A leucine at the very end of the chain marked one edge of the site, beside a stretch of strands flanked by charged loops. The target was a bacterial heavy-metal-associated domain-containing protein, and the binder an antibody Fv, numbered sequentially along VH and VL. All structures were predicted, and every outcome was computed from them rather than measured.

Target sequence: MDTTILVVEQLRDRPTADRLRRLLDGEPGVAGVVALEERGEIYVKHNPARTPYTRLLARLEGEGFRARVKL

Starting design: VH: EVQLVESGGGLVKPGGSLKLSCAASGFTFSDYDMSWVRQSPEKRLEWVAEVYSDGSRKYYPDTLTGRFTISRDNAKNTLYLEMTSLRSEDTAMYYCASTNTKHVYWGQGTLVTVSA VL: DIVMTQSPSSLAVSVGEKVTMSCRSSQSLSDEDIVKAMIAWFQQKPGQSPKMLIYWLSKRASGVPDRFTGSGSGTDFTLTISSVQAEDLAVYYCKQGYKTPTFGGGTKLEIK

Computed backbone of the complex, before any changes:
């Protein structure tokens, strides 16, 4: 299991944080999601062999979010 | 070769203001979140401010909110810290740093001394 | 803010000895795997800027010798140097990044 930090440009309030958490929780290989709207950051616990961070980014982009990995 | 070069430090009286600069080279500056971190004479490290790579978000510790302003100019590859209402406890070496989790680059620092 | 408390504040050892230093957070973090992404260790040699040794709790930064090991969980984190070398003379800082980033007060390592 890895933890990846995603920065999401549109993450600025609690309703968006809740939507993003539910969205990523639905991905196979994701074991936990914490969204911090005050920082625009999402912390994702995931199995990188099943769901690498590039798939997480693609999922967010497919829903209209602009996102990046916090390196 | 990555370089971060801070400037603008010096001696200032309490209540004064100072603007620090950090010139970046050797990497794509606009891809990196940037921070200021200071080190007191007692060697304590304190995160001072962060700005996201596109300038869209800025963060400060609660203790410094309202006195310090971070900004960046991606066209000039430069990070700034504007400090106001300076106090003796702000005396420190101020470092420019990237805030990436794997690759943290630090400058050599610029010294700010706040003394009567 | 989360306070990071380091101990000991200083210690002196001989070359070849094993060193363990600790860092404790004032609050339990919400998830241990998230804690791993947020714990880092920095080395500051005399006259130099800090440099990252360990990120994500236990991963060595590029060029860091394998004698440096980070570990821990919950509120308790450790940096271990398995066989201290003369060049390890430095102050070591832990950092947490789970909200407002904060540093520990440092552990000064001296060589006898």
């Amino acid at each position: 299991m890895d933890t990846t930090i995603l920065v999401v440009e549109q993450l600025r309030d609690r309703p968006t944080a809740d939507r993003l958490r539910r969205l990523l929780d639905g991905e196979p290989g994701v074991a936990g999601v914490v969204a911090l709207e005050e920082r625009g950051e999402i912390y994702v616990k995931h199995n990188p062999a099943r769901t690498p961070y590039t798939r997480l980014l693609a999922r967010l982009e497919g829903e209209g979010f602009r996102a990046r990995v916090k390196l | 070769e990555v370089q971060l070069v801070e400037s603008g430090g010096g001696l200032v009286k309490p209540g004064g203001s100072l603007k620090l600069s950090c010139a970046a080279s050797g990497f794509t500056f606009s891809d990196y979140d940037m921070s200021w971190v200071r080190q007191s004479p007692e060697k304590r490290l304190e995160w001072v401010a962060e700005v996201y790579s596109d300038g869209s978000r800025k963060y400060y510790p609660d203790t410094l909110t309202g006195r310090f302003t971070i900004s960046r100019d991606n066209a000039k590859n430069t990070l700034y810290l504007e400090m106001t209402s300076l106090r003796s406890e702000d005396t420190a070496m101020y470092y420019c740093a990237s805030t990436n989790t794997k690759h943290v680059y630090w400058g050599q620092g610029t010294l700010v001394t706040v003394s009567a | 803010d989360i306070v990071m408390t380091q101990s000991p504040s200083s210690l002196a050892v001989s070359v070849g000895e094993k060193v363990t230093m600790s860092c404790r957070s004032s609050q339990s973090l919400s998830d241990e795997d998230i804690v791993k992404a947020m714990i880092a260790w920095f080395q500051q040699k005399p006259g130099q800027s800090p440099k990252m040794l360990i990120y994500w709790l236990s991963k060595r930064a590029s060029g860091v010798p394998d004698r440096f090991t980070g570990s821990g969980s919950g509120t308790d984190f450790t940096l271990t140097i398995s066989s201290v070398q003369a060049e390890d003379l430095a102050v070591y800082y832990c950092k947490q990044g789970y909200k407002t980033p904060t540093f520990g007060g440092g552990t000064k390592l001296e060589i006898k």

In the starting model, VH faced the target's R12, R39, R68, K70 and terminal L71, while VL lay against V34 and Y43. Below, residues marked VH or VL are the binder's, and unmarked ones are the target's.

Trial 1 checked Y to D at VH position 52 and N to K at VH position 100 in silico; it looked like a large downgrade from the start. VH Y52 had rested on V7 and hydrogen-bonded to E41 and the R39 backbone, while VH N100 had touched L71. The variant could not be placed reliably on the target. Replacing a ring with an acid near E41 may have contributed.

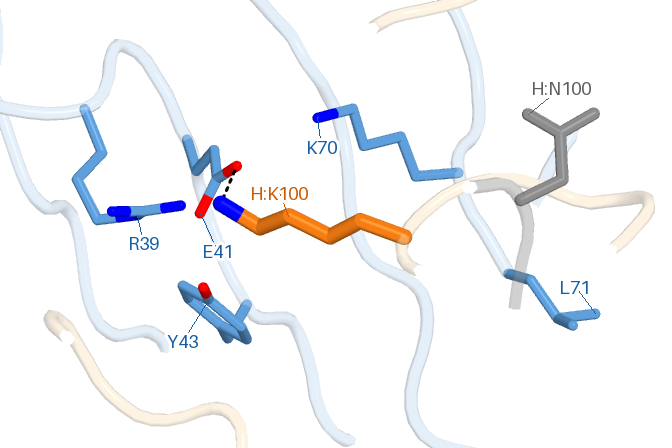
N to K at VH position 100, with R39, E41, Y43, K70 and L71; in close-ups the old side chain is gray, the new one orange and the target's residues blue. Only one of the repeated predictions is pictured each time, with dashes for its possible hydrogen bonds; the text follows the consensus of the predictions, so the two can differ.

Upon V to Y at VH position 104 and M to R at VL position 38 in trial 2, the complex was predicted to form more readily. VL M38 had leaned on Y43; the arginine kept that contact, reached I5 and hydrogen-bonded to Y43. A long side chain with a polar tip plausibly suited this surface, though neither substitution was tried alone. VH position 104 made no lasting contact either way. Both substitutions were carried forward.

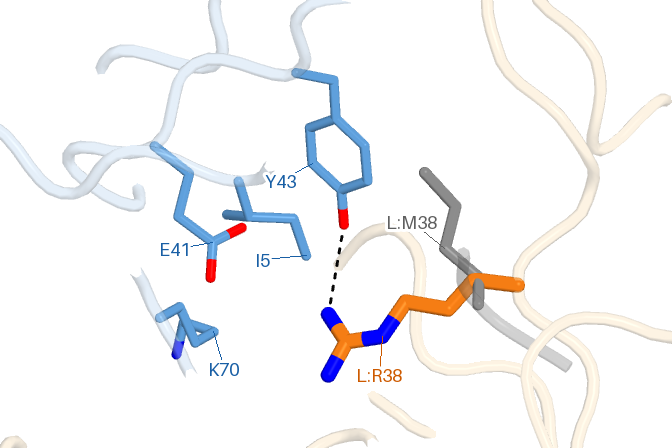
M to R at VL position 38, with I5, E41, Y43 and K70.

When trial 3 introduced R to E at VH position 57 and N to S at VH position 100, predicted binding was looser than for the best design so far. VH R57, in CDR-H2, had hydrogen-bonded to the backbone of V8, E9 and L11 despite lying against the like-charged R12. Glutamate traded those bonds for a salt bridge with R12, which suggested that the backbone bonds mattered more than matching charges. VH S100 hydrogen-bonded to the L71 backbone. Both were dropped.

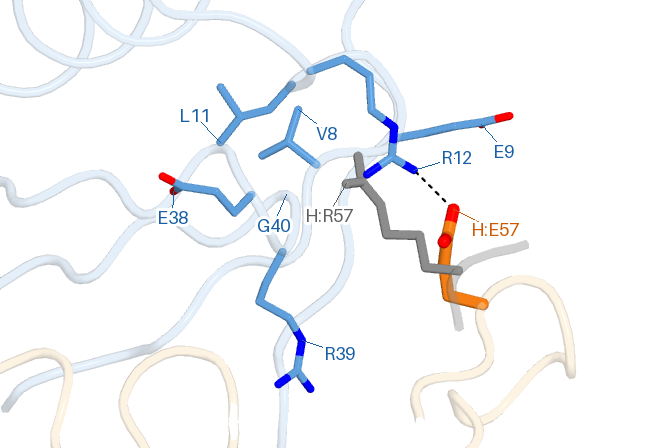
R to E at VH position 57, with V8, E9, L11, R12 and R39.

For trial 4, Y to F at VH position 32 and E to S at VH position 50, the predicted effect on binding was strongly unfavorable. VH E50 had formed salt bridges with R39 and K70, which the short, neutral serine could not replace. VH position 32 stayed clear of the target, so leaving that basic pair without its acid was the likelier cause. Neither was kept.

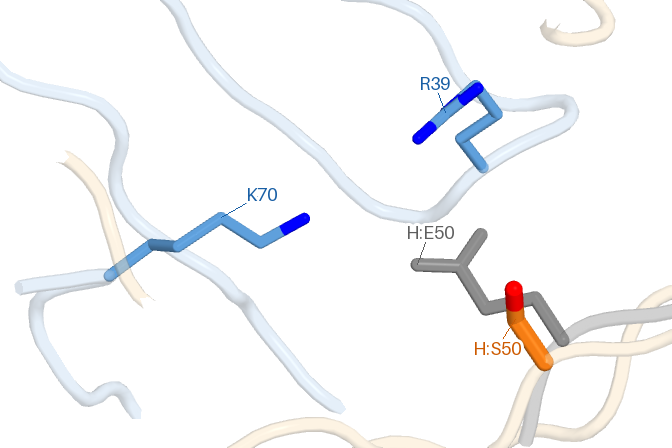
E to S at VH position 50, with R39 and K70.

Trial 5 checked I to Q at VL position 34 and Y to M at VL position 98; the model indicated a downgrade. VL I34, in CDR-L1, had covered G32, V33 and V34, but glutamine reached only G32. VL Y98, in CDR-L3, had spanned L36 and Y43, and methionine kept only Y43. Both gave up nonpolar contact, a plausible reason for the decline, and both were set aside.

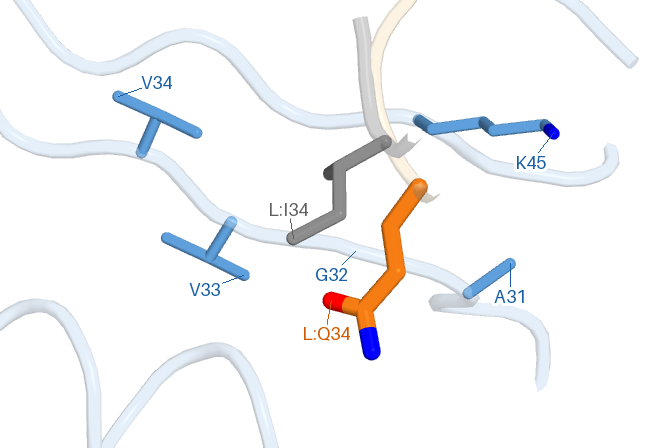
I to Q at VL position 34, with G32, V33 and V34.

Upon Y to E at VH position 52, R to Y at VH position 57 and W to M at VL position 56 in trial 6, the modelled complex formed much less readily. VH E52 paired with R12 but abandoned V7, R39 and E41. VH Y57 hydrogen-bonded to R12 and the E9 backbone, losing V8 and L11. VL W56, in CDR-L2, had lain across T3, I5 and Y43, whereas methionine only grazed T3. Any of these losses could have mattered, and none of the substitutions was retained.

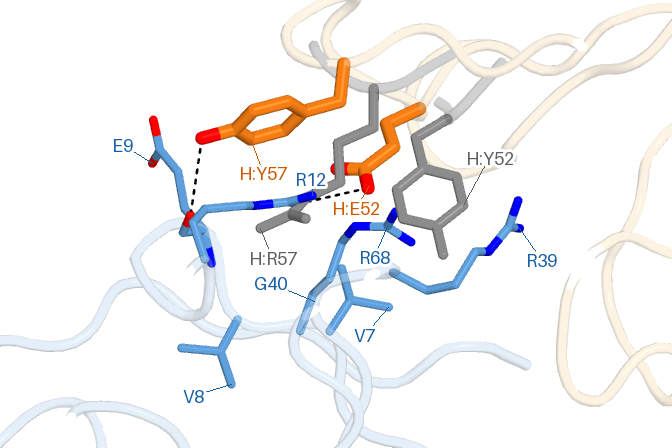
R to Y at VH position 57 and Y to E at VH position 52, with V7, E9, R12 and R39.

When trial 7 introduced K to L at VH position 102 and I to L at VL position 34, predicted binding became tighter. VH K102, in CDR-H3, had only brushed L71, while leucine settled against Y53 on a helix. VL L34 sat on V34 and Y43. Both nonpolar contacts suited leucine, but the pose also shifted, letting VH S53 hydrogen-bond to E9 and VH S56 to R12, so the gain could not be assigned to one residue. This became the best design so far.

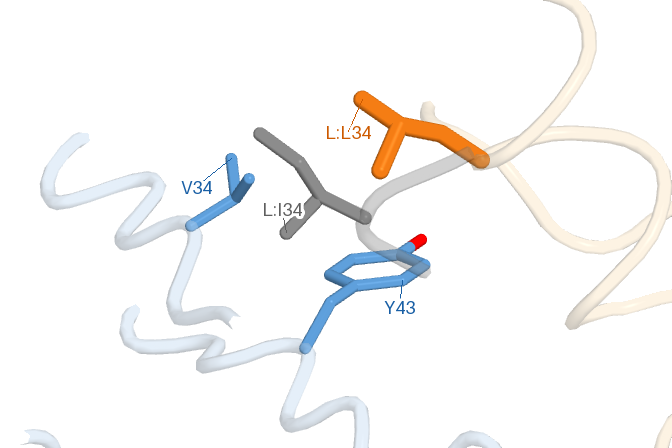
I to L at VL position 34, with V34 and Y43 and the old binder laid onto the new pose.

For trial 8, D to E at VH position 33, T to F at VH position 101 and K to D at VL position 99, the predicted effect was about null. VH D33 had formed salt bridges with R68 and K70, whereas glutamate merely skimmed V7 and K70. The other two positions went from faint contact to nothing steady. A new hydrogen bond from VH Y52 to K70 may have compensated. The best design so far stood.

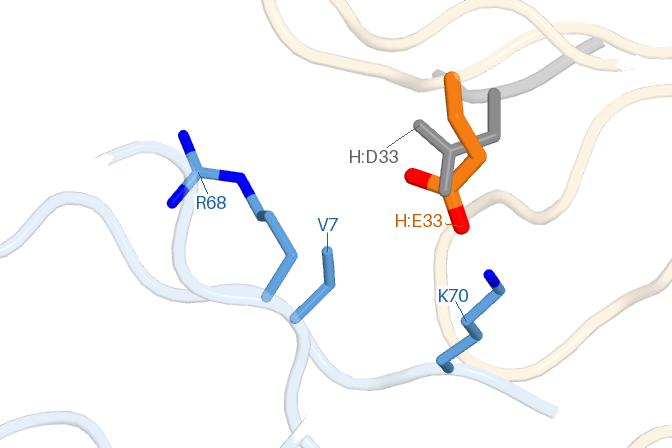
D to E at VH position 33, with V7, R68 and K70.

Trial 9 checked S to D at VH positions 30 and 53; computationally, it looked like a large downgrade. VH D53 formed a salt bridge with R68 in place of the serine's hydrogen bond to E9, and VH position 30 stayed out of contact. Elsewhere, VH L102 left Y53 and VL W56 left T4. The new charge pair may have drawn the binder out of a better fit. Both were discarded.

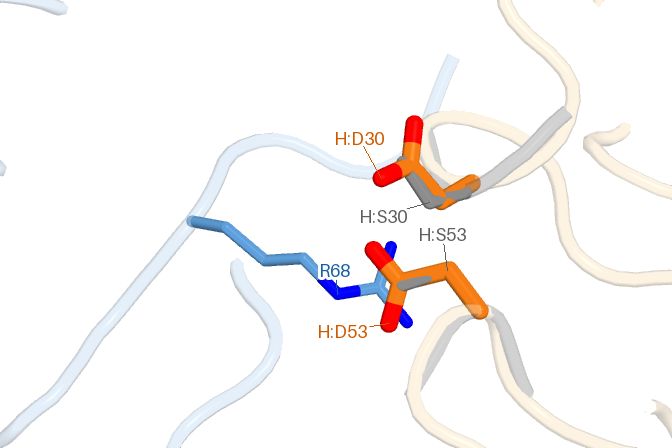
S to D at VH positions 53 and 30, with R68 and the old binder laid onto the new pose.

Upon S to M at VH position 53, R to M at VH position 57 and W to M at VL position 56 in trial 10, the complex was predicted to form far less readily. VH M53 touched R68 instead of bonding to E9. VH M57 stayed against R12 but lacked arginine's bonds to the loop backbone. VL W56 had by then covered T4, I5 and V69 through L71, while methionine scarcely reached T3. Methionine apparently replaced neither the polar groups nor the broad ring, and none was kept.

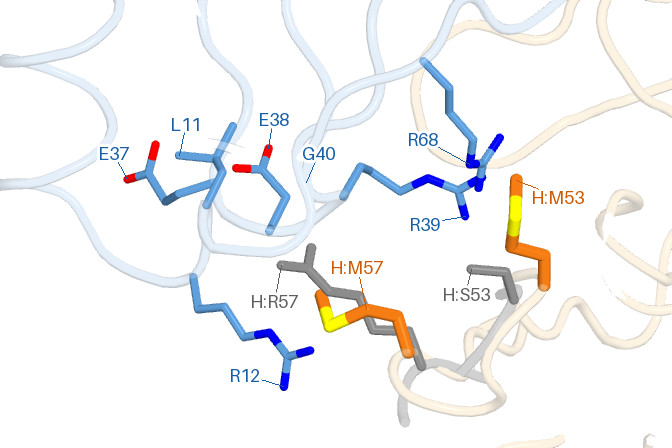
R to M at VH position 57 and S to M at VH position 53, with L11, R12, E37, R39 and R68.

When trial 11 introduced L to I at VL position 34 and K to Y at VL position 99, predicted binding was much looser. Isoleucine met V34 and Y43 just as leucine had, and tyrosine lost only the lysine's faint contact with E38 and R39. These local changes did not explain so large a drop, although distant VH contacts with E9, R12 and Y53 also disappeared. Both were dropped.

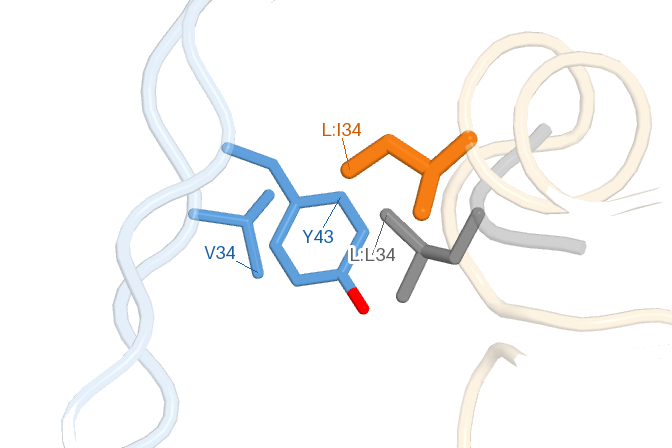
L to I at VL position 34, with V34 and Y43.

For trial 12, L to H at VL position 34 and Y to R at VL position 55, the predicted effect was unfavorable. Histidine left V34 and Y43 and only grazed K45. The framework residue VL Y55 had rested on L71, which arginine did not hold. Both positions seemed to prefer side chains that could cover nonpolar surface, and neither substitution was retained.

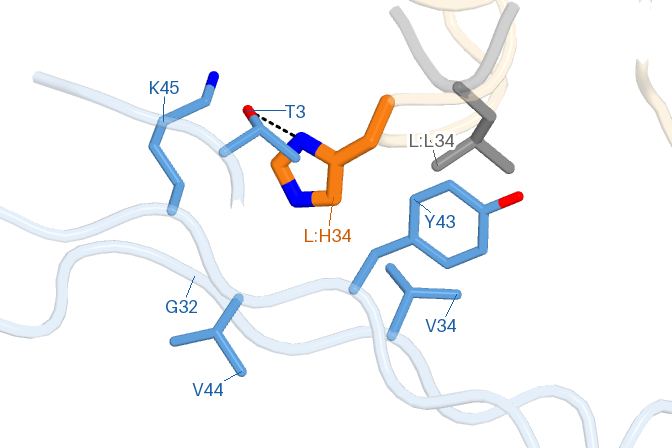
L to H at VL position 34, with V34, Y43 and K45.

Trial 13 checked N to Q at VH position 100, T to N at VH position 101 and D to N at VL position 31; the prediction was an upgrade. VH Q100 lost a slight touch on V69, VH N101 brushed V69 and L71, and VL position 31 stayed off the target. Elsewhere, VH Y52 gained a hydrogen bond to K70 and VH R57 one to the E38 backbone, while VH D33 lost its salt bridge with K70. The contacts offered no clear explanation. All three were carried forward.

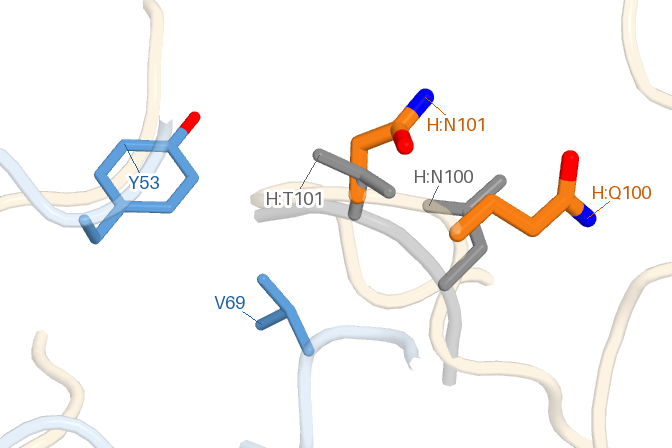
T to N at VH position 101 and N to Q at VH position 100, with Y53 and V69.

Upon N to D at VH position 101, L to K at VH position 102 and R to E at VL position 38 in trial 14, the modelled complex formed much less readily, with no dependable pose. VH L102 had lain on Y53 and V69. VL R38 had rested on I5 and Y43, paired with E41 and hydrogen-bonded to the L71 backbone. Glutamate there might have repelled E41, and lysine probably fitted the leucine's nonpolar seat poorly. All were discarded.

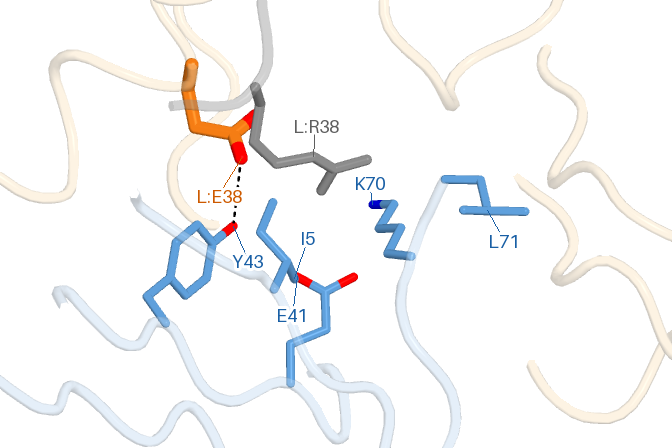
R to E at VL position 38, with I5, E41, Y43, K70 and L71.

When trial 15 introduced Y to K at VH position 52 and N to D at VH position 101, predicted binding held about steady. VH K52 kept the hydrogen bond to the R39 backbone but left V7 and sat near the like-charged K70. New salt bridges from VH D31 to R66 and R68 may have offset this. VH D101 brushed V69 and L71 as asparagine had, suggesting that it had not alone caused the previous trial's drop. Neither was adopted.

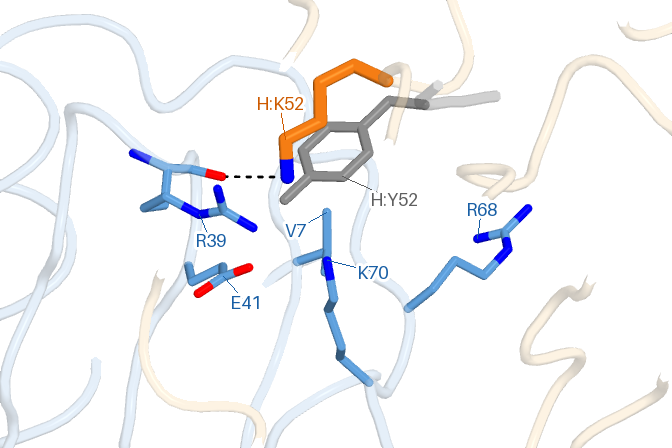
Y to K at VH position 52, with V7, R39, E41 and K70.

The overall best was the design from trial 13, with a confidently modelled interface and far better predicted binding than the start. It carried Q100, N101, L102 and Y104 in VH, and N31, L34 and R38 in VL.

Final design: VH: EVQLVESGGGLVKPGGSLKLSCAASGFTFSDYDMSWVRQSPEKRLEWVAEVYSDGSRKYYPDTLTGRFTISRDNAKNTLYLEMTSLRSEDTAMYYCASTQNLHYYWGQGTLVTVSA VL: DIVMTQSPSSLAVSVGEKVTMSCRSSQSLSNEDLVKARIAWFQQKPGQSPKMLIYWLSKRASGVPDRFTGSGSGTDFTLTISSVQAEDLAVYYCKQGYKTPTFGGGTKLEIK

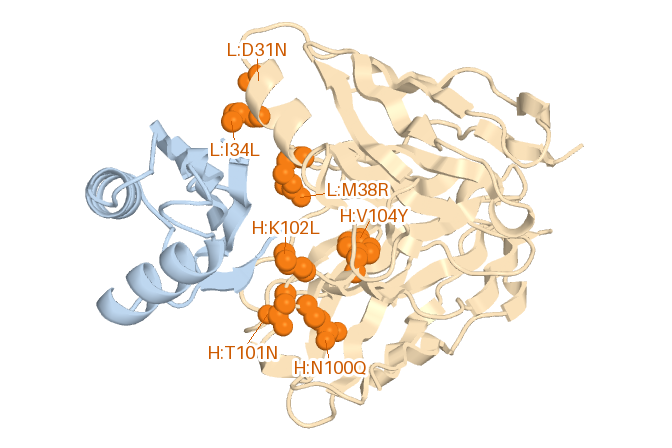
The final complex, with the target pale blue, the binder pale orange and side chains that differ from the start as orange spheres.

Although substitutions were always tested in groups, the predictions favored a consistent pattern. On VH, they favored an acid at position 50 for R39 and K70, arginine at 57 for the loop backbone, a small hydroxyl at 53 for E9, and leucine at 102 for Y53 and V69. Tyrosine suited VH position 52, where lysine was tolerated in one pairing. On VL, they favored leucine at 34 for V34 and Y43, arginine at 38 for I5, Y43 and E41, and aromatic rings at 55, 56 and 98 for L71, the I5 strand and L36.

The predictions disfavored designs with acids at VH positions 52, 53 or 57 or VL position 38, polar residues at VL position 34, or methionine in place of VL W56. New salt bridges to R12 or R68 were no guarantee of better predicted binding when they came at the cost of hydrogen bonds and nonpolar packing.